A phenylalanine sat just past a pair of aspartates on elongation factor P from a Chlamydiota bacterium, in a patch of strands and loops. That patch was the site for a 67-residue minibinder that met it with two helices.

The target sequence: MANAVDLRKGMAILHQGTPHIITEYQHVTPGNWRAYVQVTMRNVKTGSSTQARYRTSETVQVVDLESRKLQYQYRDGDGYAFMDLDDFSTHLLSSSLVGDAARYLKEGDEVGGLFHGEEPIELELPTSVILAVAATPPGFKGDSVSNLQKPATLETGYELSVPLFIKEGDRVKVDTRTGQYLGRE

The starting binder: MSREERRRLKRHLRFLQDGARRVRAKIRRVRRSPGHGSRRGRRELRRLKRILRRLLAQIRKIRRKLQ

Computed backbone of the complex, before any changes:
């Protein structure tokens, strides 16, 4: 438990029964009103942003979120199996939890996982990954500048736009936040 | 079993074997450390040995599937 005045950006709190990560924090001292703390926070399960106000003396339940090292092992039915690299247990993460991160996961990759107790909340991918191009059409350069990019399918099955000079087998850097091509390695 | 399925099992087997090597290394480290005979040290060794037994059982299961 903590007083609302002690909250900081990056802390996790229990809000309406669900962990939320504080993304913005403001201590407000109006001249003719009681002081309060206004926080903007992200629901870790839904990803939605919400705002809440607390009196400065109000107590809030801080939740301890733990980052763990995981290794992706395989698909298992409706989910993805990861090995915890500390205790070597298996965590089955649902397809909804993994979501778009599947675009960037190769078997054997080490990633972070954010946990509340033993419950996985979120995967923590690096900001970029390097993936091989599995298929892409030939890049014909014409007089038109509107065709400076083409589709490419990466080894994970993810399809994105790449420059025309990219060939099958090239390794490309991809932004895991936007899904966009960042460069050739 | 398909060729693709067999390749997946072989990759999974390699990952489990790497995990077992890491656990064995942790066991050796604990045994070499000061206080390995303490209550805490003995508890950690029991934990690591349970983990190792579980990994070895998983490895045996996959090896049977590959036979």
């Amino acid at each position: 438990m903590a007083n609302a005045v002690d909250l900081r950006k990056g802390m996790a709190i229990l809000h309406q029964g669900t962990p939320h990560i504080i993304t913005e924090y403001q201590h407000v001292t109006p001249g003719n009103w009681r002081a309060y703390v206004q926080v903007t926070m992200r629901n870790v399960k839904t990803g939605s942003s919400t705002q809440a106000r607390y009196r400065t003396s109000e107590t809030v339940q801080v939740v301890d979120l733990e980052s763990r090292k995981l290794q992706y092992q395989y698909r298992d039915g409706d989910g993805y199996a990861f090995m915890d690299l500390d205790d070597f247990s298996t965590h089955l993460l649902s397809s909804s939890l993994v979501g778009d991160a599947a675009r960037y996961l190769k078997e054997g990759d080490e990633v972070g996982g954010l946990f509340h107790g033993e419950e996985p909340i979120e995967l923590e991918l690096p900001t970029s990954v390097i993936l091989a191009v599995a298929a892409t059409p030939p890049g014909f350069k014409g007089d038109s500048v509107s065709n400076l990019q083409k589709p490419a399918t990466l080894e994970t099955g993810y399809e994105l736009s790449v420059p025309l000079f990219i060939k099958e087998g090239d390794r490309v850097k991809v932004d895991t936040r936007t899904g966009q091509y960042l460069g050739r390695e | 079993m398909s060729r693709e399925e067999r390749r997946r099992l072989k990759r999974h087997l390699r990952f489990l074997q790497d995990g077992a090597r890491r656990v064995r290394a942790k066991i050796r480290r604990v045994r070499r450390s000061p206080g390995h005979g303490s209550r805490r040290g003995r508890r950690e060794l029991r934990r690591l040995k349970r983990i190792l037994r579980r990994l070895l059982a998983q490895i045996r299961k996959i090896r049977r599937k590959l036979q």

Every structure and binding outcome here was computed, and none was measured.

At the start, the target's phenylalanine, F88, lay against R22 and V23 from the binder's first helix and I51 and L55 from its second. The binder's R11, R22 and K26 formed salt bridges with the target's E107, E110 and D86, respectively.

The first variant combined R7E, F15L and K26M in the first helix. R7 had no lasting contact, F15 rested against the target's Q71, E107 and G108, and K26 paired with D86. Predicted affinity rose, and this became the working design. E7 stayed free of the target, L15 traded Q71 for Q73, and M26 grazed F88, while the binder's R54 lost a hydrogen bond to the F88 backbone. Leucine may have fitted better, but no single mutation could be credited.

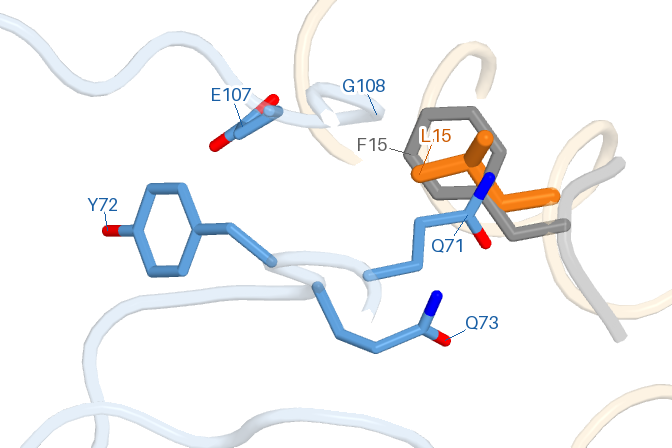
F15L beside target Q71, Q73, E107 and G108, with the old side chain gray, the new one orange and target residues blue. The close-ups each come from a single predicted structure, whose polar contacts are dashed; the text counts only contacts that most of the models share.

R8Y, L16V and R47H changed residues that only brushed the target's E107, Q73 and D87, respectively. In modelled affinity, the variant came out far behind the working design. It could not be placed reliably on the target, so there were no contacts to show which mutation was responsible.

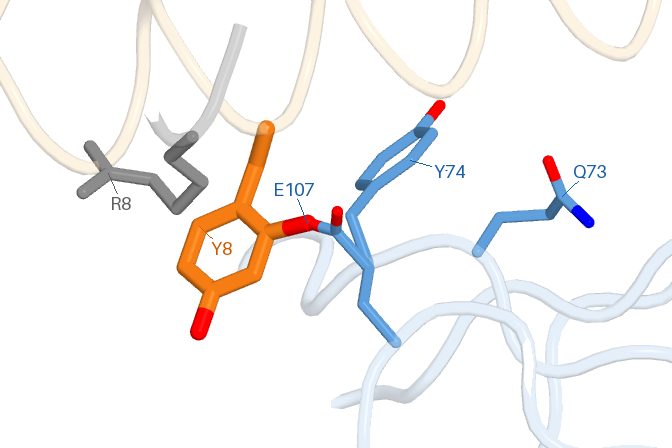
R8Y with target Q73, Y74 and E107.

R11Q replaced the first-helix arginine that formed a salt bridge with the target's E107. With it, the binder was expected to bind far less avidly, and no dependable arrangement of the complex emerged. Glutamine can form hydrogen bonds but has no charge, which suggested that the attraction to E107 helped hold the helix in place.

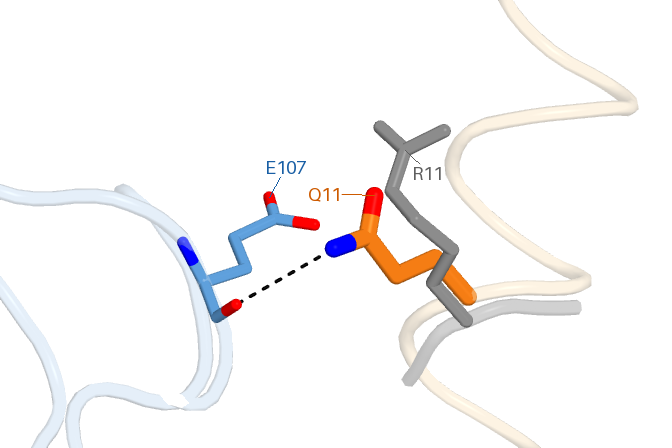
R11Q with target E107.

G19A added a methyl group where the first helix had only skimmed the target's M83 and F88. The computed verdict was greatly improved binding, and the mutation was kept. A19 settled against both residues, and the binder's R54 regained its hydrogen bond to the F88 backbone. The methyl probably filled a small hydrophobic gap, and alanine may also have steadied the helix, since it favors that shape much more than glycine does.

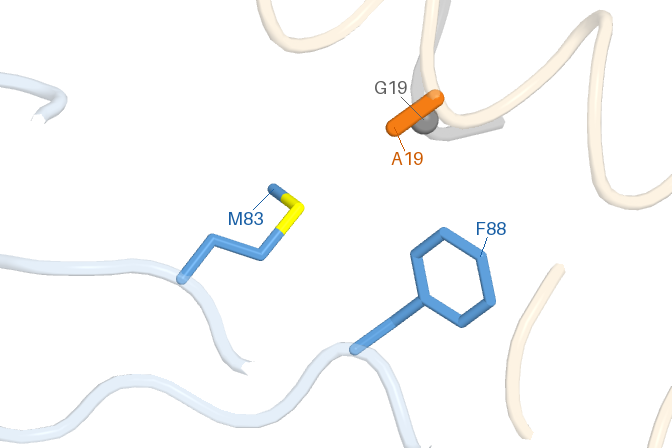
G19A with target M83 and F88.

In the second helix, R54L replaced the arginine that hydrogen-bonded to the target backbone at D87 and F88. Predicted affinity fell relative to the working design. L54 found no stable partner, and the binder's R11 and I51 lost their close packing against E107 and D87. A leucine side chain cannot donate hydrogen bonds, so the change probably released a tether on this stretch of the target.

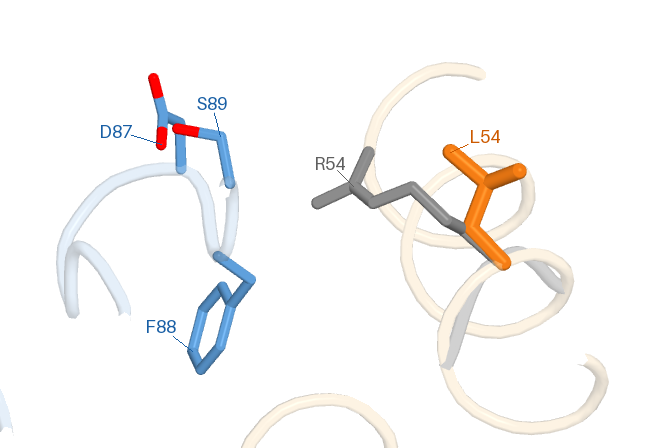
R54L with target D87, F88 and S89.

R22Q removed the first-helix charge that paired with the target's E110. Modelled affinity came out about even, and the working design kept its arginine. Q22 made only glancing contact with F88, and the binder's R11 and I51 again eased away from E107 and D87. Apparently this salt bridge mattered much less than the one to E107.

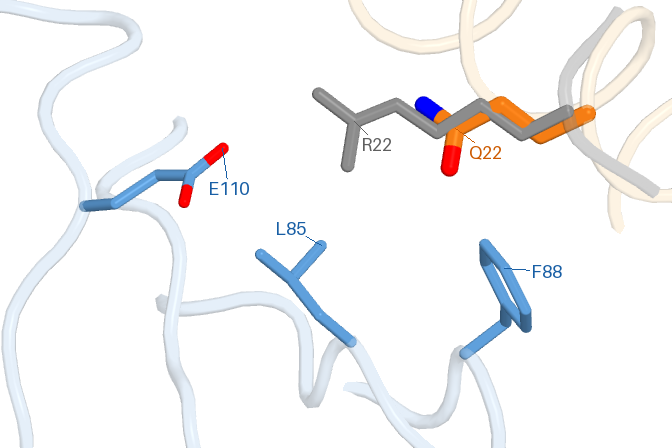
R22Q with target L85, F88 and E110.

H12F altered a first-helix histidine that lay against the target's Q73 and Y74 and hydrogen-bonded to Q73. The binder was predicted to hold the target far less tightly, and its position became uncertain. Phenylalanine keeps a flat ring but is larger and lacks histidine's nitrogens, so either crowding or the loss of polarity could have been the cause.

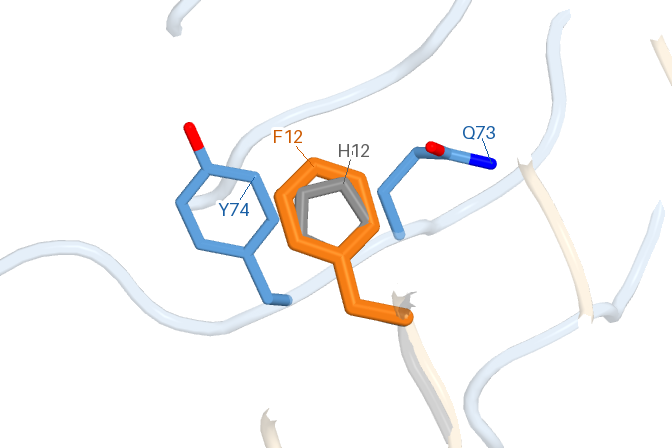
H12F, laid onto the earlier design's pose, with target Q73 and Y74.

L15Y and M26A came together in the first helix, where L15 nestled against the target's Q73, E107 and G108, and M26 now leaned on F88. The modelled verdict was sharply reduced binding, with no trustworthy bound structure. Tyrosine may have been too bulky, or alanine too short to reach F88, but the pairing left those possibilities unresolved.

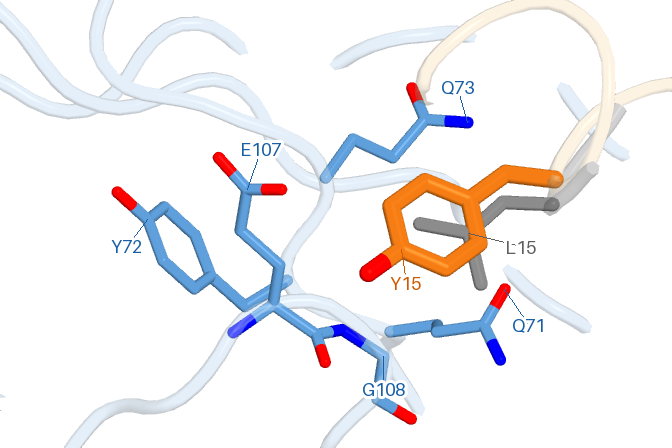
L15Y with target Q71, Q73, E107 and G108.

R8K and R47K each exchanged one positive side chain for another. R8 had lightly touched the target's E107, and R47 its D86 and D87. Computed affinity dropped. K8 still grazed E107, but K47 made no lasting contact. Elsewhere, the binder's R11 lost packing against E107, I51 lost it against D87, and R54 lost its hydrogen bond to D87. Preserving charge was apparently not enough, perhaps because lysine has less reach and fewer ways to hydrogen-bond.

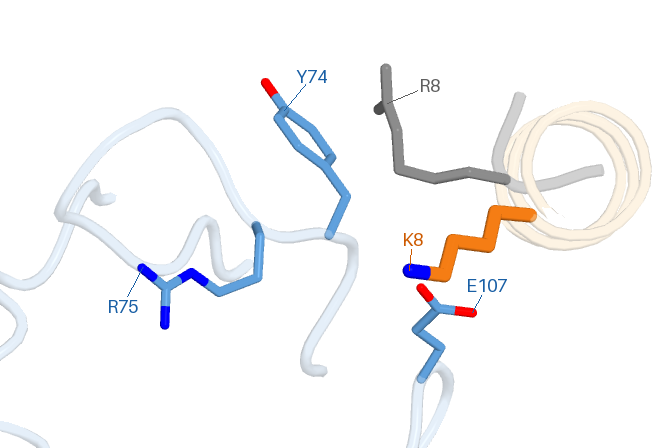
R8K with target Y74, R75 and E107.

R54H put a histidine in place of the arginine that reached the target backbone at D87 and F88. The variant trailed the working design in predicted affinity. H54 did not engage the target consistently, and the binder's I51 slipped off D87. Histidine can donate a hydrogen bond but was probably too short here. Taken with R54L, this pointed to a need for both length and a donor.

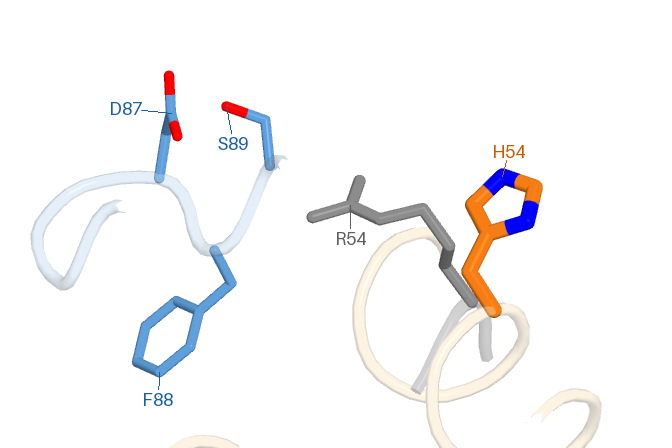
R54H with target D87, F88 and S89.

Another variant joined L15V, V23L and R47K. L15 had contacted the target's Q73, E107 and G108, V23 had rested on F88, and R47 had brushed D86 and D87. The binder was expected to bind much less avidly, and no reliable docking was found. Valine may have underfilled position 15, or leucine crowded F88, though no contacts were available to check either idea.

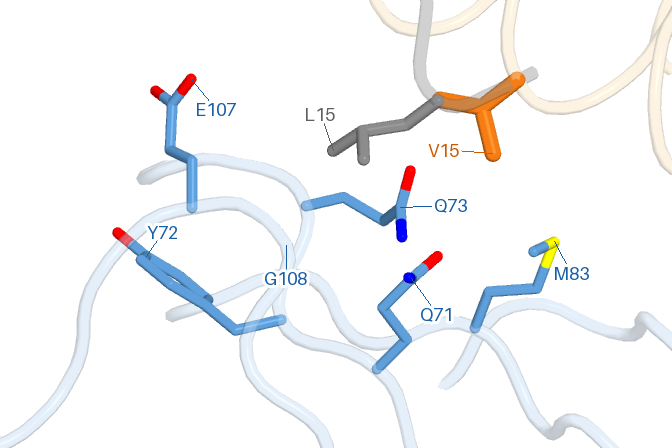
L15V with target Q73, M83, E107 and G108.

L15T, L16M and R54M also spanned both helices. They changed the leucine against the target's Q73, E107 and G108, its neighbor at the fringe of Q73 and M83, and the arginine bonded to D87 and F88. The predicted verdict was much weaker binding, without a well-defined complex. Methionine could not supply arginine's hydrogen bonds, and threonine is shorter and less suited to a helix than leucine, so several costs may have added up.

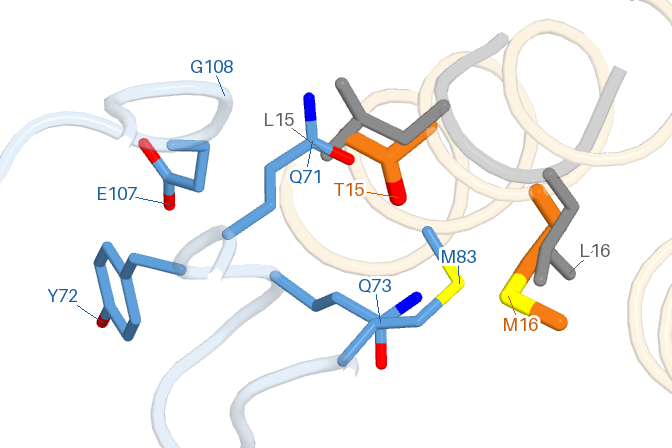
L15T and L16M with target Q73, M83, E107 and G108.

R11E and R54S replaced the arginine paired with the target's E107 and the one bonded to the backbone of D87 and F88. Modelled affinity fell steeply, and the binder had no clear placement. Glutamate would be expected to repel E107, and serine probably could not reach the backbone, in line with the single mutations at these positions.

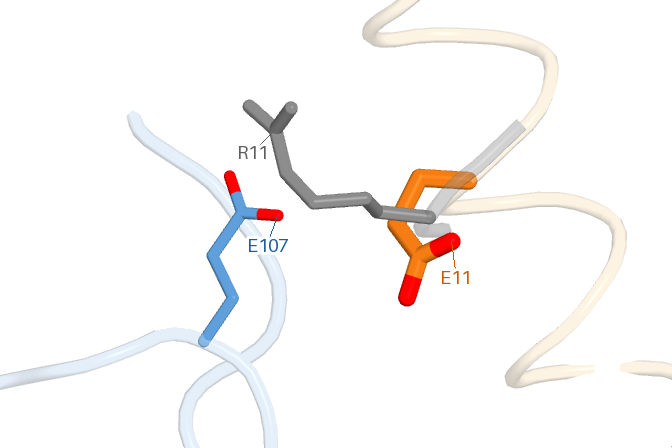
R11E with target E107.

R8Q and I62V changed a first-helix residue that skimmed the target's E107 and a second-helix residue with no regular contact. The variant came out ahead in predicted affinity and became the working design. Q8 lay against the target's Y74 and hydrogen-bonded to the backbone of R75, although the binder's H12 lost its hydrogen bond to Q73. V62 remained off the interface. The new contacts made Q8 the likelier contributor, but it was not tested alone.

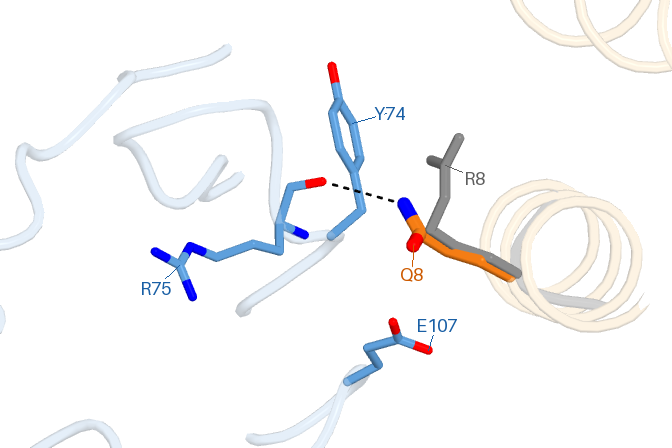
R8Q with target Y74, R75 and E107.

A25R and R43A added an arginine to the first helix and removed one from the second, at positions with no sustained target contact. The binder was expected to bind about as before, and the pair was not adopted. Neither new side chain engaged the target, and the net charge was the same, which probably explained the result.

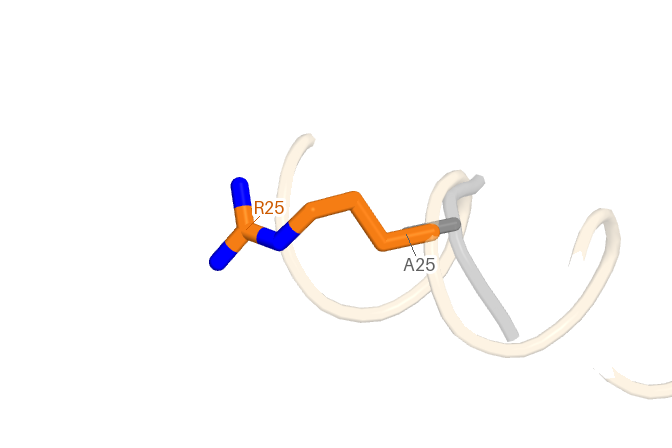
A25R, with no target residue close enough to draw.

R43A was then tried alone, again replacing a second-helix arginine that had no steady partner on the target. The computed verdict was essentially unchanged binding, so the working design stood. A43 also stayed out of contact, suggesting that this positive charge contributed little.

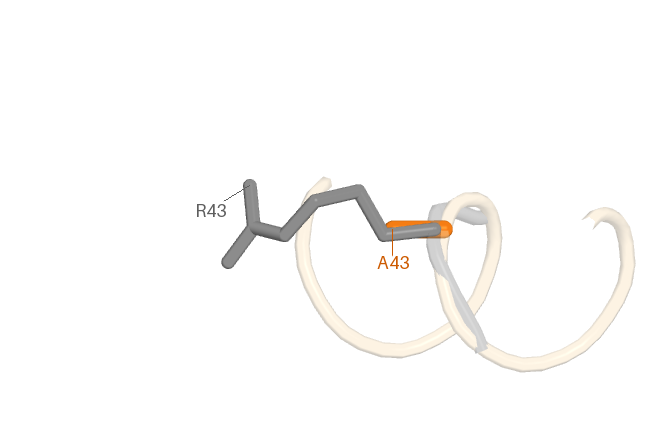
R43A, with no target residue near enough to show.

L15V, L16Y and R22Q all fell in the first helix. L15 had sat against the target's Q73, E107 and G108, L16 had grazed Q73 and M83, and R22 had paired with E110. Predicted affinity plunged, and no convincing binding mode remained. Since R22Q alone had been tolerated earlier, suspicion fell on the shorter valine or the bulkier tyrosine.

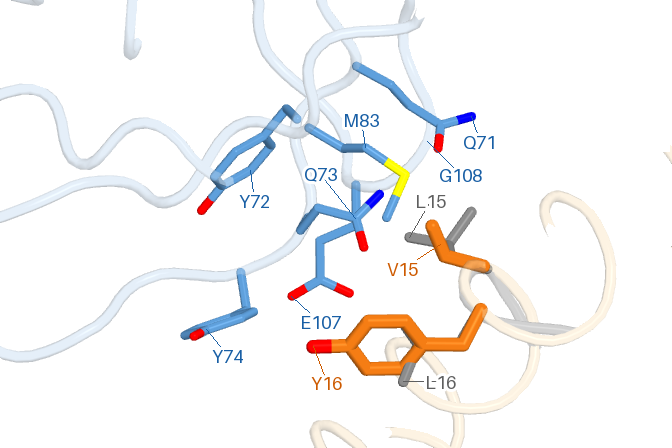
L15V and L16Y, laid onto the earlier design's pose, with target Q73, Y74, M83, E107 and G108.

R47Y and I51V changed the second helix, where R47 lightly touched the target's D86 and D87, and I51 pressed against D87 and F88. Modelled affinity came out far behind that of the working design. Y47 gained a hydrogen bond to the D87 backbone, but the binder's R54 lost its own, and V51 kept only the F88 contact. The new bond apparently did not repay those losses, though neither mutation was isolated.

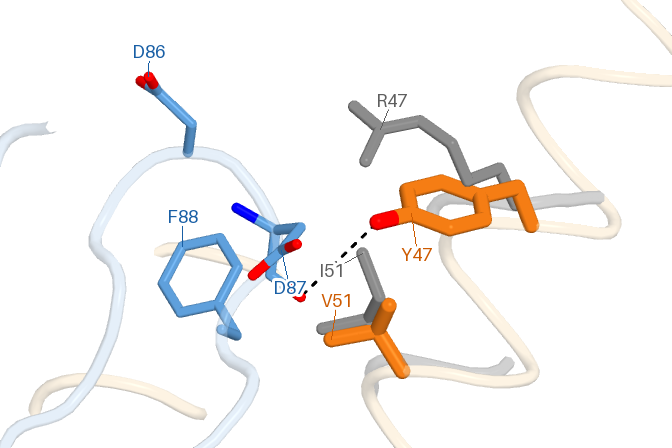
I51V and R47Y with target D86, D87 and F88.

The best design overall was the one reached with R8Q and I62V, which also carried R7E, F15L, G19A and K26M. It had a confidently modelled interface and was predicted to bind far better than the starting binder.

Its sequence: MSREEREQLKRHLRLLQDAARRVRAMIRRVRRSPGHGSRRGRRELRRLKRILRRLLAQIRKVRRKLQ

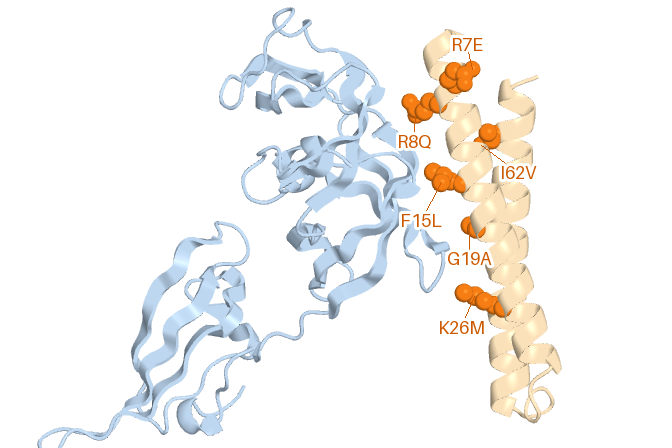
The whole final complex, with the target pale blue, the binder pale orange and side chains that differ from the start as orange spheres.

The predictions favored a binder that surrounded the target's F88 with nonpolar side chains: A19, V23 and M26 from the first helix and I51 from the second. Alanine at position 19, which also met the target's M83, gave the clearest gain from a single mutation. Nearby, binder position 54 did best with arginine, a long hydrogen-bond donor able to reach the target backbone at D87.

Across the rest of the site, they favored a positive R11 facing the target's E107, a histidine at 12 against Q73 and Y74, and a leucine at 15 against Q73, E107 and G108. Glutamine at 8 suited the target's Y74 and the R75 backbone, although positions 8 and 15 were only ever changed alongside others. The binder's R22 and R43 each gave up their charge at little predicted cost.

The changes to avoid, by these predictions, were neutralizing or reversing R11, putting phenylalanine at 12, and replacing R54 with a shorter or nonpolar residue. Combinations that exchanged L15 for tyrosine, valine or threonine also fared poorly, as did every combination that altered L16 or R47, however light their contacts looked.